Side-chain swaps in a minibinder against a DUF2384 domain-containing protein

The binder covers a surface made of a hydrophobic patch on the target's helices, a loop bearing an arginine, and the end of the last helix with its short C-terminal tail. The target is a DUF2384 domain-containing protein from Gammaproteobacteria, and the binder is a 76-residue miniprotein of helices and strands.

Target sequence: MNIGTVYKPKAPVRMSVSLLATLSLPTQPVDAHMRILAGFSSDIVARLSSEIKIDEMTICQWVGISRATYHRKIKDDKKVFSVEHSGKFYMFVKVLDTAIQLFNGDVSAVIQWLQSPARALGGERPLQMLSTPTGVEAVIDLIGQIEHGVIS

Starting binder: MSEKALREIIAYYNRQLKAEGIGISVEFEVLGNGLKYVVVTLPDGAHLEVPAAIATPKRMKRVMDKAVALWRRKNQ

All structures and outcomes here are computed, with no laboratory measurement behind them. Each mutant makes one swap in the incumbent, the best design so far, and a swap is carried forward only if it improves predicted binding.

Mutant 1. With threonine in place of Leu48, the binder is expected to bind far less tightly. From the binder's third strand, leucine lies against the target's Gln145, Ile146, Gly149, Val150 and Ile151. Threonine hydrogen-bonds to the target's Val150 backbone but keeps only the packing against Ile151, and binder Leu42 loses its contact with that isoleucine. New salt bridges to target Arg119 do not compensate, which suggests that this site needs leucine's nonpolar reach.

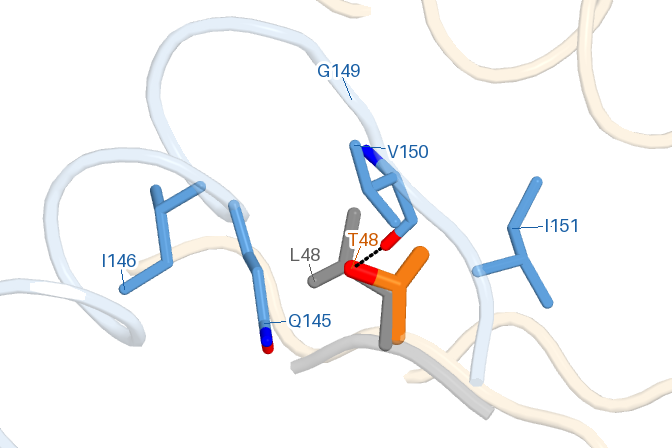
Threonine (orange) in place of binder Leu48 (gray), with target residues Gln145, Ile146, Gly149, Val150 and Ile151 in blue. The close-ups each come from a single predicted structure, whose polar contacts are dashed; the text counts only contacts that most of the models share.

Mutant 2. With phenylalanine in place of Ala67, predicted binding weakens. The alanine, on the binder's second helix, only grazes target Ile151, whereas the ring rests against it. Although some contacts form elsewhere, binder Leu42 and Leu48 lose their packing on target Ile151 and Val150 respectively, and binder His47 loses its backbone hydrogen bond to target Ser152. The ring probably crowds the tail away from the binder's strands.

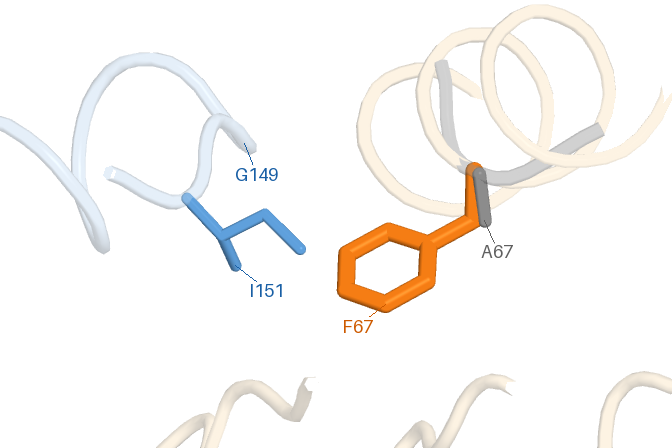
Phenylalanine in place of binder Ala67, with target Gly149 and Ile151.

Mutant 3. When valine is introduced in place of Ala46, modelled binding is greatly weakened. Alanine, in the third strand, sits against the target's terminal Ser152, while valine scarcely reaches that residue or Ile151. The backbone hydrogen bond from binder His47 disappears again, as does some packing of binder Leu42 and Leu48 on the tail. A side chain that branches so near the backbone may keep strand and tail from lying together.

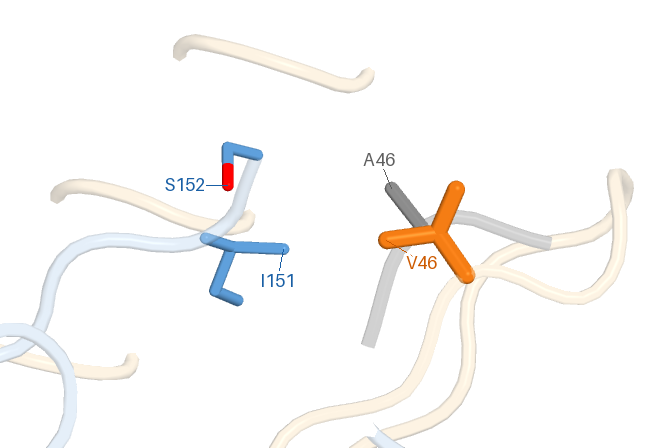
Valine in place of binder Ala46, with target Ile151 and Ser152.

Mutant 4. Lysine in place of Ala46 in the binder leaves predicted binding about as it is. Like alanine, lysine lies against target Ser152, and the neighbouring backbone hydrogen bond survives. Elsewhere, gains that include salt bridges to target Arg119 accompany the loss of binder Leu70's contact with target Ile151. Since a long side chain is tolerated, valine's difficulty is more likely shape than size. The starting design remains the incumbent.

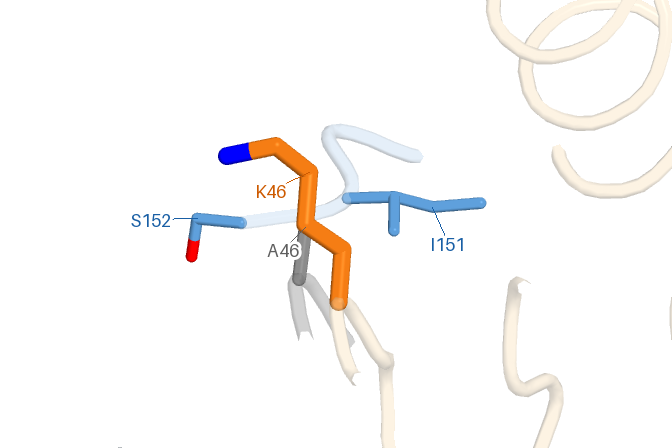
Lysine in place of binder Ala46, with target Ile151 and Ser152.

Mutant 5. In the mutant with leucine in place of Arg59, the computed association with the target is weaker than in the incumbent. The arginine reaches from the second helix to form a salt bridge with target Glu147. Leucine, shorter and uncharged, merely brushes that glutamate and its neighbour Ile146. Loss of the charge pair is the likely cost, and a new contact between binder Ala53 and target Phe103 does not repay it.

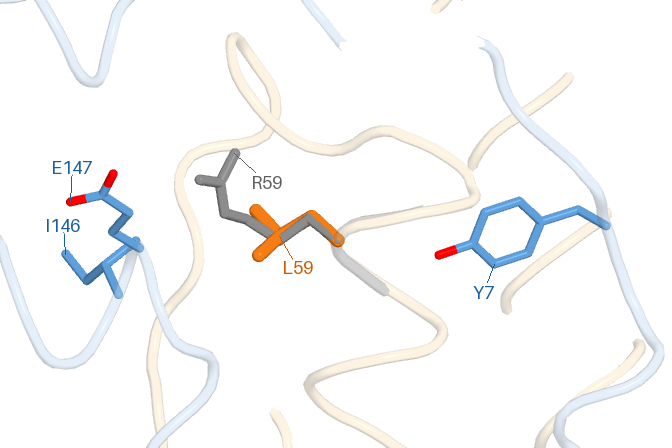
Leucine in place of binder Arg59, with target Tyr7, Ile146 and Glu147, the old binder overlaid on the new pose.

Mutant 6. For glutamate in place of Thr41, the prediction is better binding. Threonine, on the second strand, hardly meets target Arg119. Glutamate is longer and negatively charged, and it forms a salt bridge with that arginine. No other contact changes, so this pairing is the probable source of the gain. The mutant becomes the incumbent, and Glu41 is carried forward.

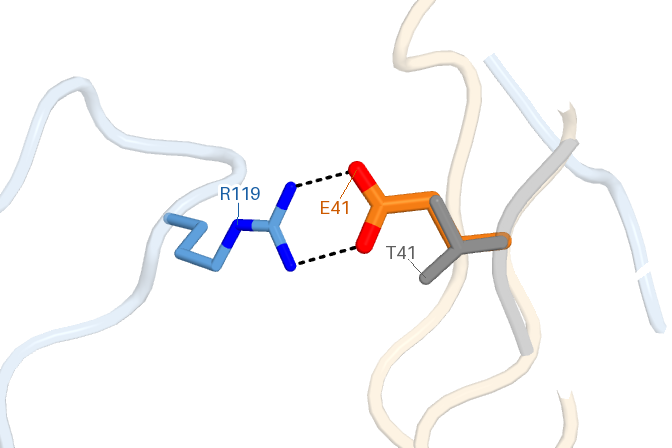
Glutamate in place of binder Thr41, with target Arg119, the old binder overlaid on the new pose.

Mutant 7. With tyrosine in place of Glu41, the binder is expected to bind much less tightly. Tyrosine lies against target Arg119 and hydrogen-bonds to it, but offers no opposing charge. Binder Glu29 and Glu49 take up salt bridges to the arginine, while binder Arg62 loses its packing on target His148. Acids elsewhere apparently cannot stand in for one at position 41, and the ring's bulk may add to the penalty.

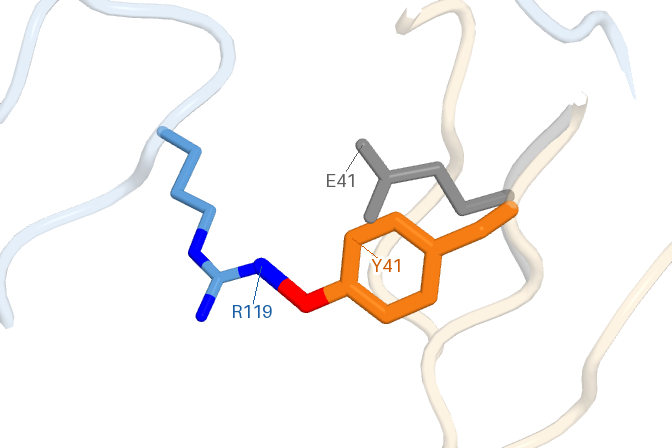
Tyrosine in place of binder Glu41, with target Arg119, the old binder overlaid on the new pose.

Mutant 8. With lysine in place of Val40, predicted binding weakens sharply. This second-strand valine makes only glancing contact with target Ile151. The mutant cannot be placed reliably on the target, so there are no new contacts to interpret. One possibility is that a long, charged side chain disturbs the nonpolar part of the binder that receives the tail.

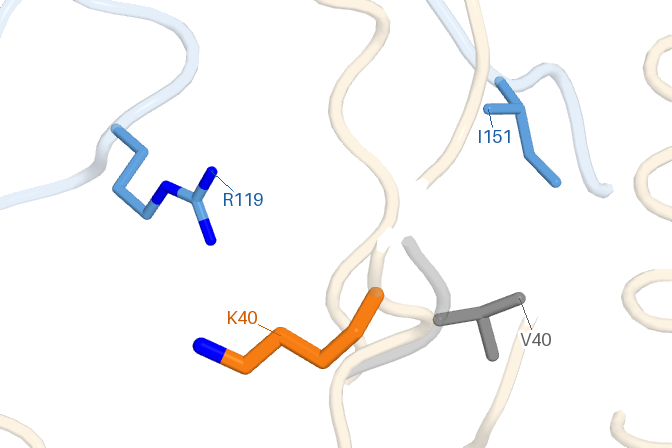
Lysine in place of binder Val40, with target Arg119 and Ile151, the mutant overlaid on the earlier design's pose.

Mutant 9. When methionine is introduced in place of Ile54, modelled binding is severely weakened. From a binder loop, isoleucine presses on target Leu102 and Phe103. Methionine keeps these contacts and also reaches target Ile146, but the salt bridge between binder Arg59 and target Glu147 is lost. That loss and methionine's flexibility may both contribute, although the contacts do not fully explain so large a drop.

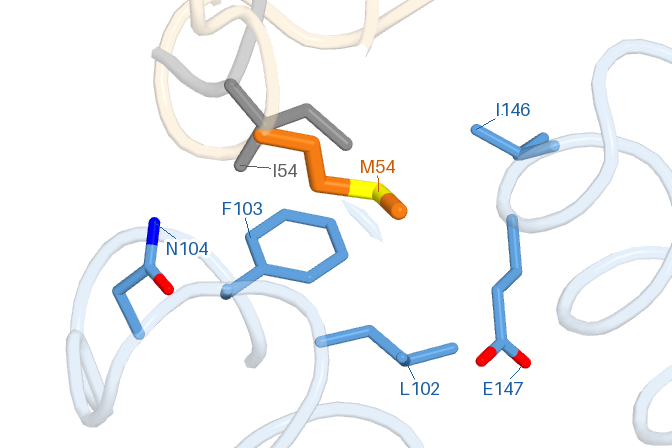
Methionine in place of binder Ile54, with target Leu102, Phe103, Ile146 and Glu147.

Mutant 10. Asparagine in place of Lys66 in the binder strengthens predicted binding. Lysine, on the second helix, hydrogen-bonds to the backbone of target His148. Asparagine holds that backbone and also the backbone of Gly149, and binder Ala67 now settles against target Ile151. A short amide, able to donate and accept hydrogen bonds, seems well suited to the main chain exposed where the target's helix ends. Asn66 joins Glu41 in the new incumbent.

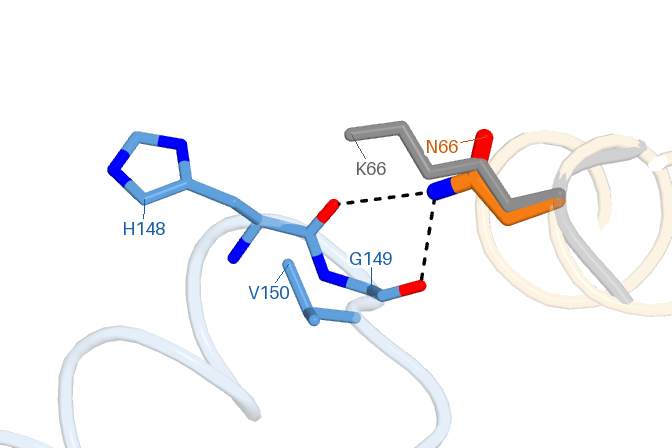
Asparagine in place of binder Lys66, with target His148, Gly149 and Val150, the old binder overlaid on the new pose.

Mutant 11. In the mutant with aspartate in place of Glu49, computed binding is about as strong as in the incumbent. The third-strand glutamate lies along target Arg119 and hydrogen-bonds to its backbone. The shorter aspartate forms a salt bridge with it instead, and binder Asn33 loses a backbone hydrogen bond to target Gln112. The changes appear to cancel, and the binder keeps Glu49.

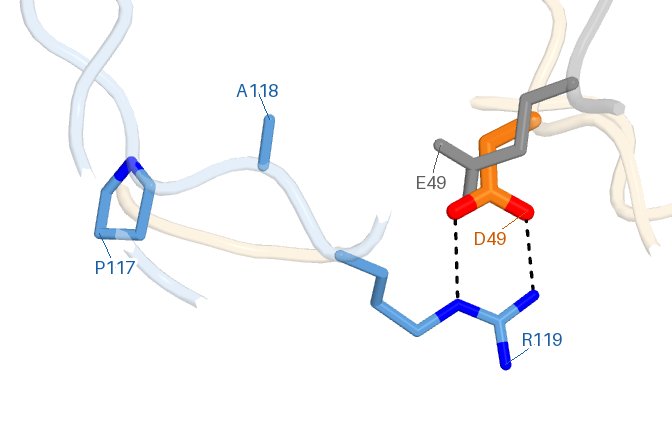
Aspartate in place of binder Glu49, with target Pro117, Ala118 and Arg119.

Mutant 12. For leucine in place of Asn66, the prediction is far worse binding. No dependable arrangement of the complex emerges, so any explanation rests on chemistry. Leucine is close to asparagine in size, but its side chain cannot hydrogen-bond to the backbone of target His148 or Gly149. Both lysine and asparagine offer a polar group here, which is probably what the site requires.

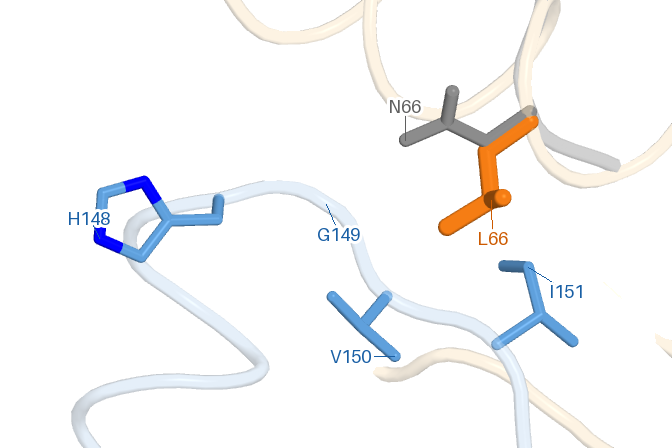
Leucine in place of binder Asn66, with target His148 to Ile151, the mutant overlaid on the earlier design's pose.

Mutant 13. With asparagine in place of Arg62, the binder is expected to bind about as tightly. In the incumbent, this second-helix arginine leans on target His148, whereas asparagine hydrogen-bonds to the backbone of the same residue. Either way of engaging the histidine seems to serve, so a positive charge looks dispensable here. The swap is not kept.

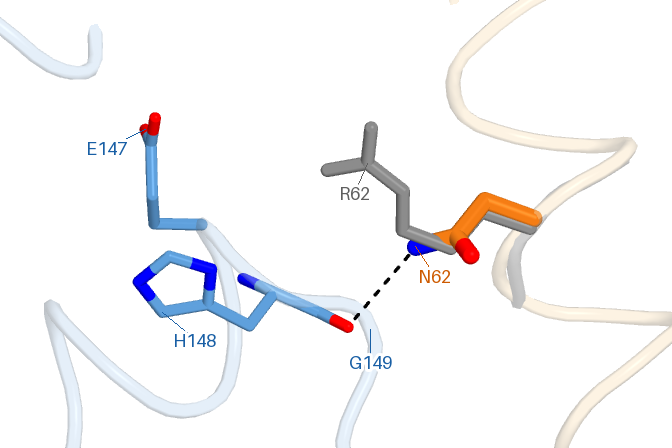
Asparagine in place of binder Arg62, with target Glu147, His148 and Gly149.

Mutant 14. With phenylalanine in place of Leu35, predicted binding improves. Leucine, on the second strand, contacts target Gln112 and Trp113. Phenylalanine retains these partners and extends to target Phe103 and Ser116. Its broad ring plausibly covers this partly aromatic patch more completely, and no contact is given up elsewhere. The incumbent now carries Phe35, Glu41 and Asn66.

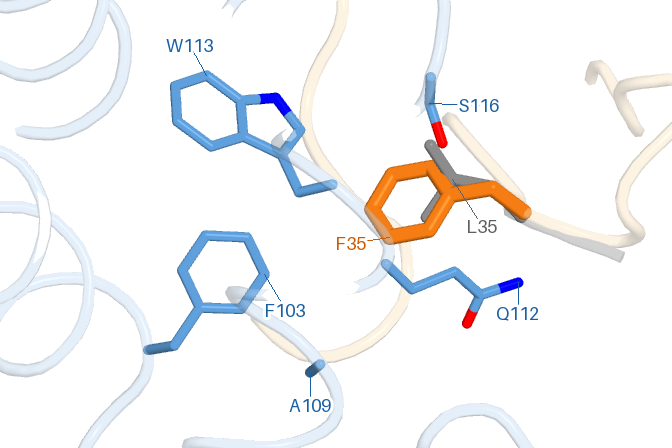
Phenylalanine in place of binder Leu35, with target Phe103, Gln112, Trp113 and Ser116, the old binder overlaid on the new pose.

Mutant 15. When tyrosine is introduced in place of Leu6, modelled binding is left essentially unchanged. The position lies on the binder's first helix, and neither side chain makes lasting contact with the target. The ring presumably has nothing to contribute from there, and the incumbent stands.

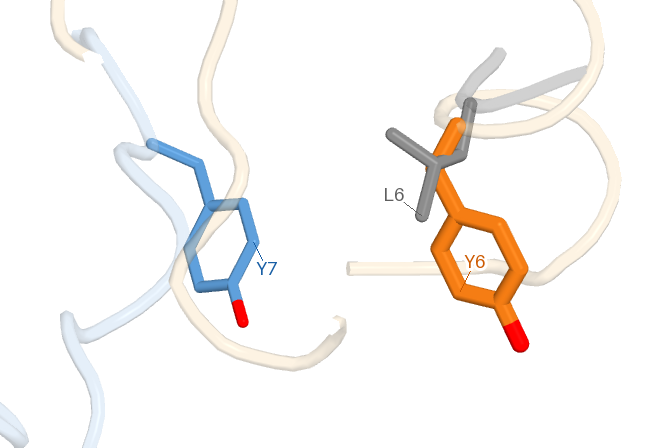
Tyrosine in place of binder Leu6, with target Tyr7.

Mutant 16. Isoleucine in place of Ala53 in the binder leaves predicted binding much as it is. The alanine sits in a loop with no consistent partner on the target, while isoleucine reaches target Phe103 and Ala109. Added nonpolar contact often helps, and the contacts alone do not say why it brings no benefit here. Alanine stays.

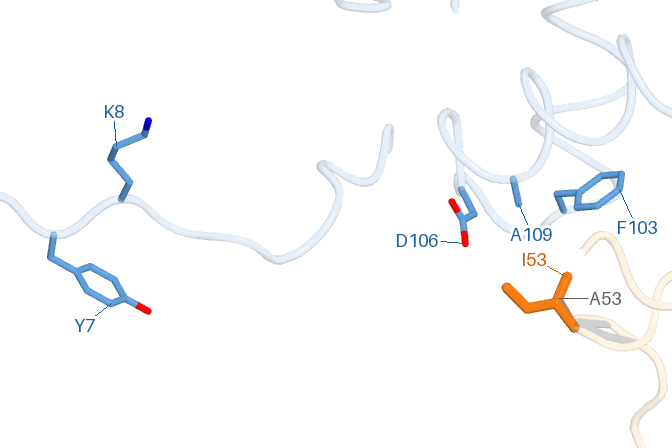
Isoleucine in place of binder Ala53, with target Phe103, Asp106 and Ala109.

Mutant 17. In the mutant with threonine in place of Glu3, the computed association is about as strong as in the incumbent. The swap removes a negative charge from the first helix, where neither residue engages the target persistently. That lack of contact probably accounts for the neutral result, and the glutamate is retained.

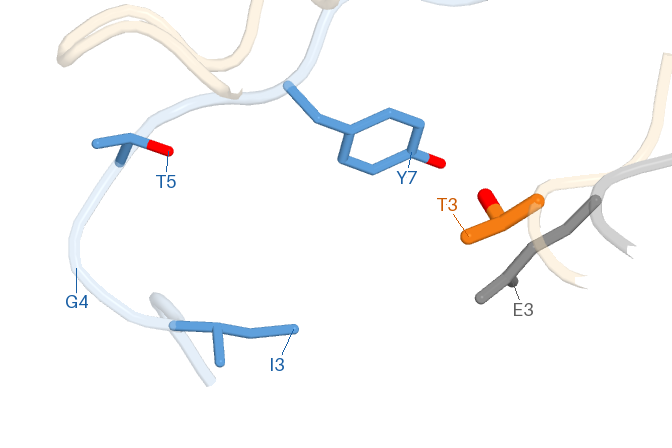
Threonine in place of binder Glu3, with target Ile3, Gly4, Thr5 and Tyr7.

Mutant 18. For valine in place of Ala53, the prediction is no appreciable difference in binding. Valine rests on target Phe103, where alanine has no regular contact. Taken with the isoleucine result, this suggests that the loop position accepts a larger aliphatic side chain without profiting from it. The incumbent is unchanged.

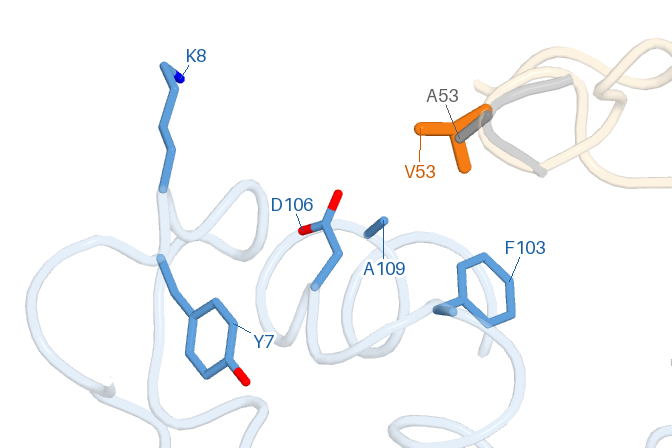
Valine in place of binder Ala53, with target Phe103, Asp106 and Ala109.

The best design overall is mutant 14, with phenylalanine in place of Leu35, glutamate in place of Thr41 and asparagine in place of Lys66. It is predicted to bind far better than the starting design, and its interface is modelled with confidence.

Final binder: MSEKALREIIAYYNRQLKAEGIGISVEFEVLGNGFKYVVVELPDGAHLEVPAAIATPKRMKRVMDNAVALWRRKNQ

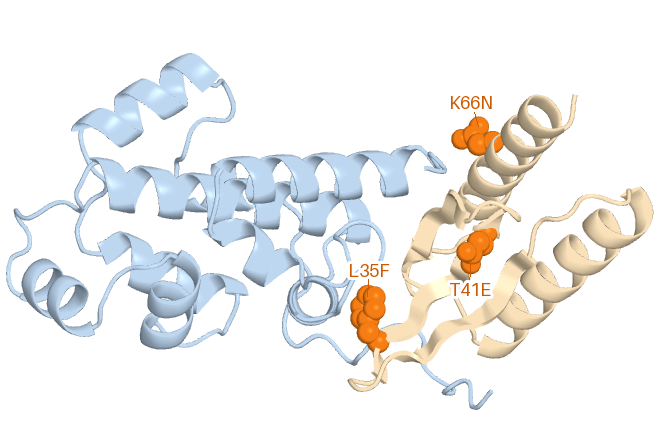
The whole final complex, with the target in pale blue, the binder in pale orange and the side chains that differ from the start as orange spheres.

On the target's hydrophobic surfaces, the predictions favor nonpolar side chains of particular shapes. These are an aromatic ring at binder position 35 against target Phe103 and Trp113, isoleucine at 54 against target Leu102 and Phe103, and leucine at 48 where the target's last helix meets its tail. Around them, the favored polar partners are glutamate at 41 for target Arg119, arginine at 59 for target Glu147, and asparagine at 66 for the backbone of target His148 and Gly149. Alanine or lysine at binder position 46 preserves the backbone pairing between binder His47 and target Ser152.

The predictions disfavor valine at binder position 46 and a bulky ring at 67, both of which cost that pairing. They also weigh against lysine at 40, tyrosine at 41, threonine at 48, methionine at 54, and leucine at either 59 or 66. Binder positions 3, 6, 49, 53 and 62 tolerate the swaps tried without gain. Extra contact alone is a poor guide on this target: predicted binding improves where a side chain matches the local chemistry and leaves the neighbouring contacts intact.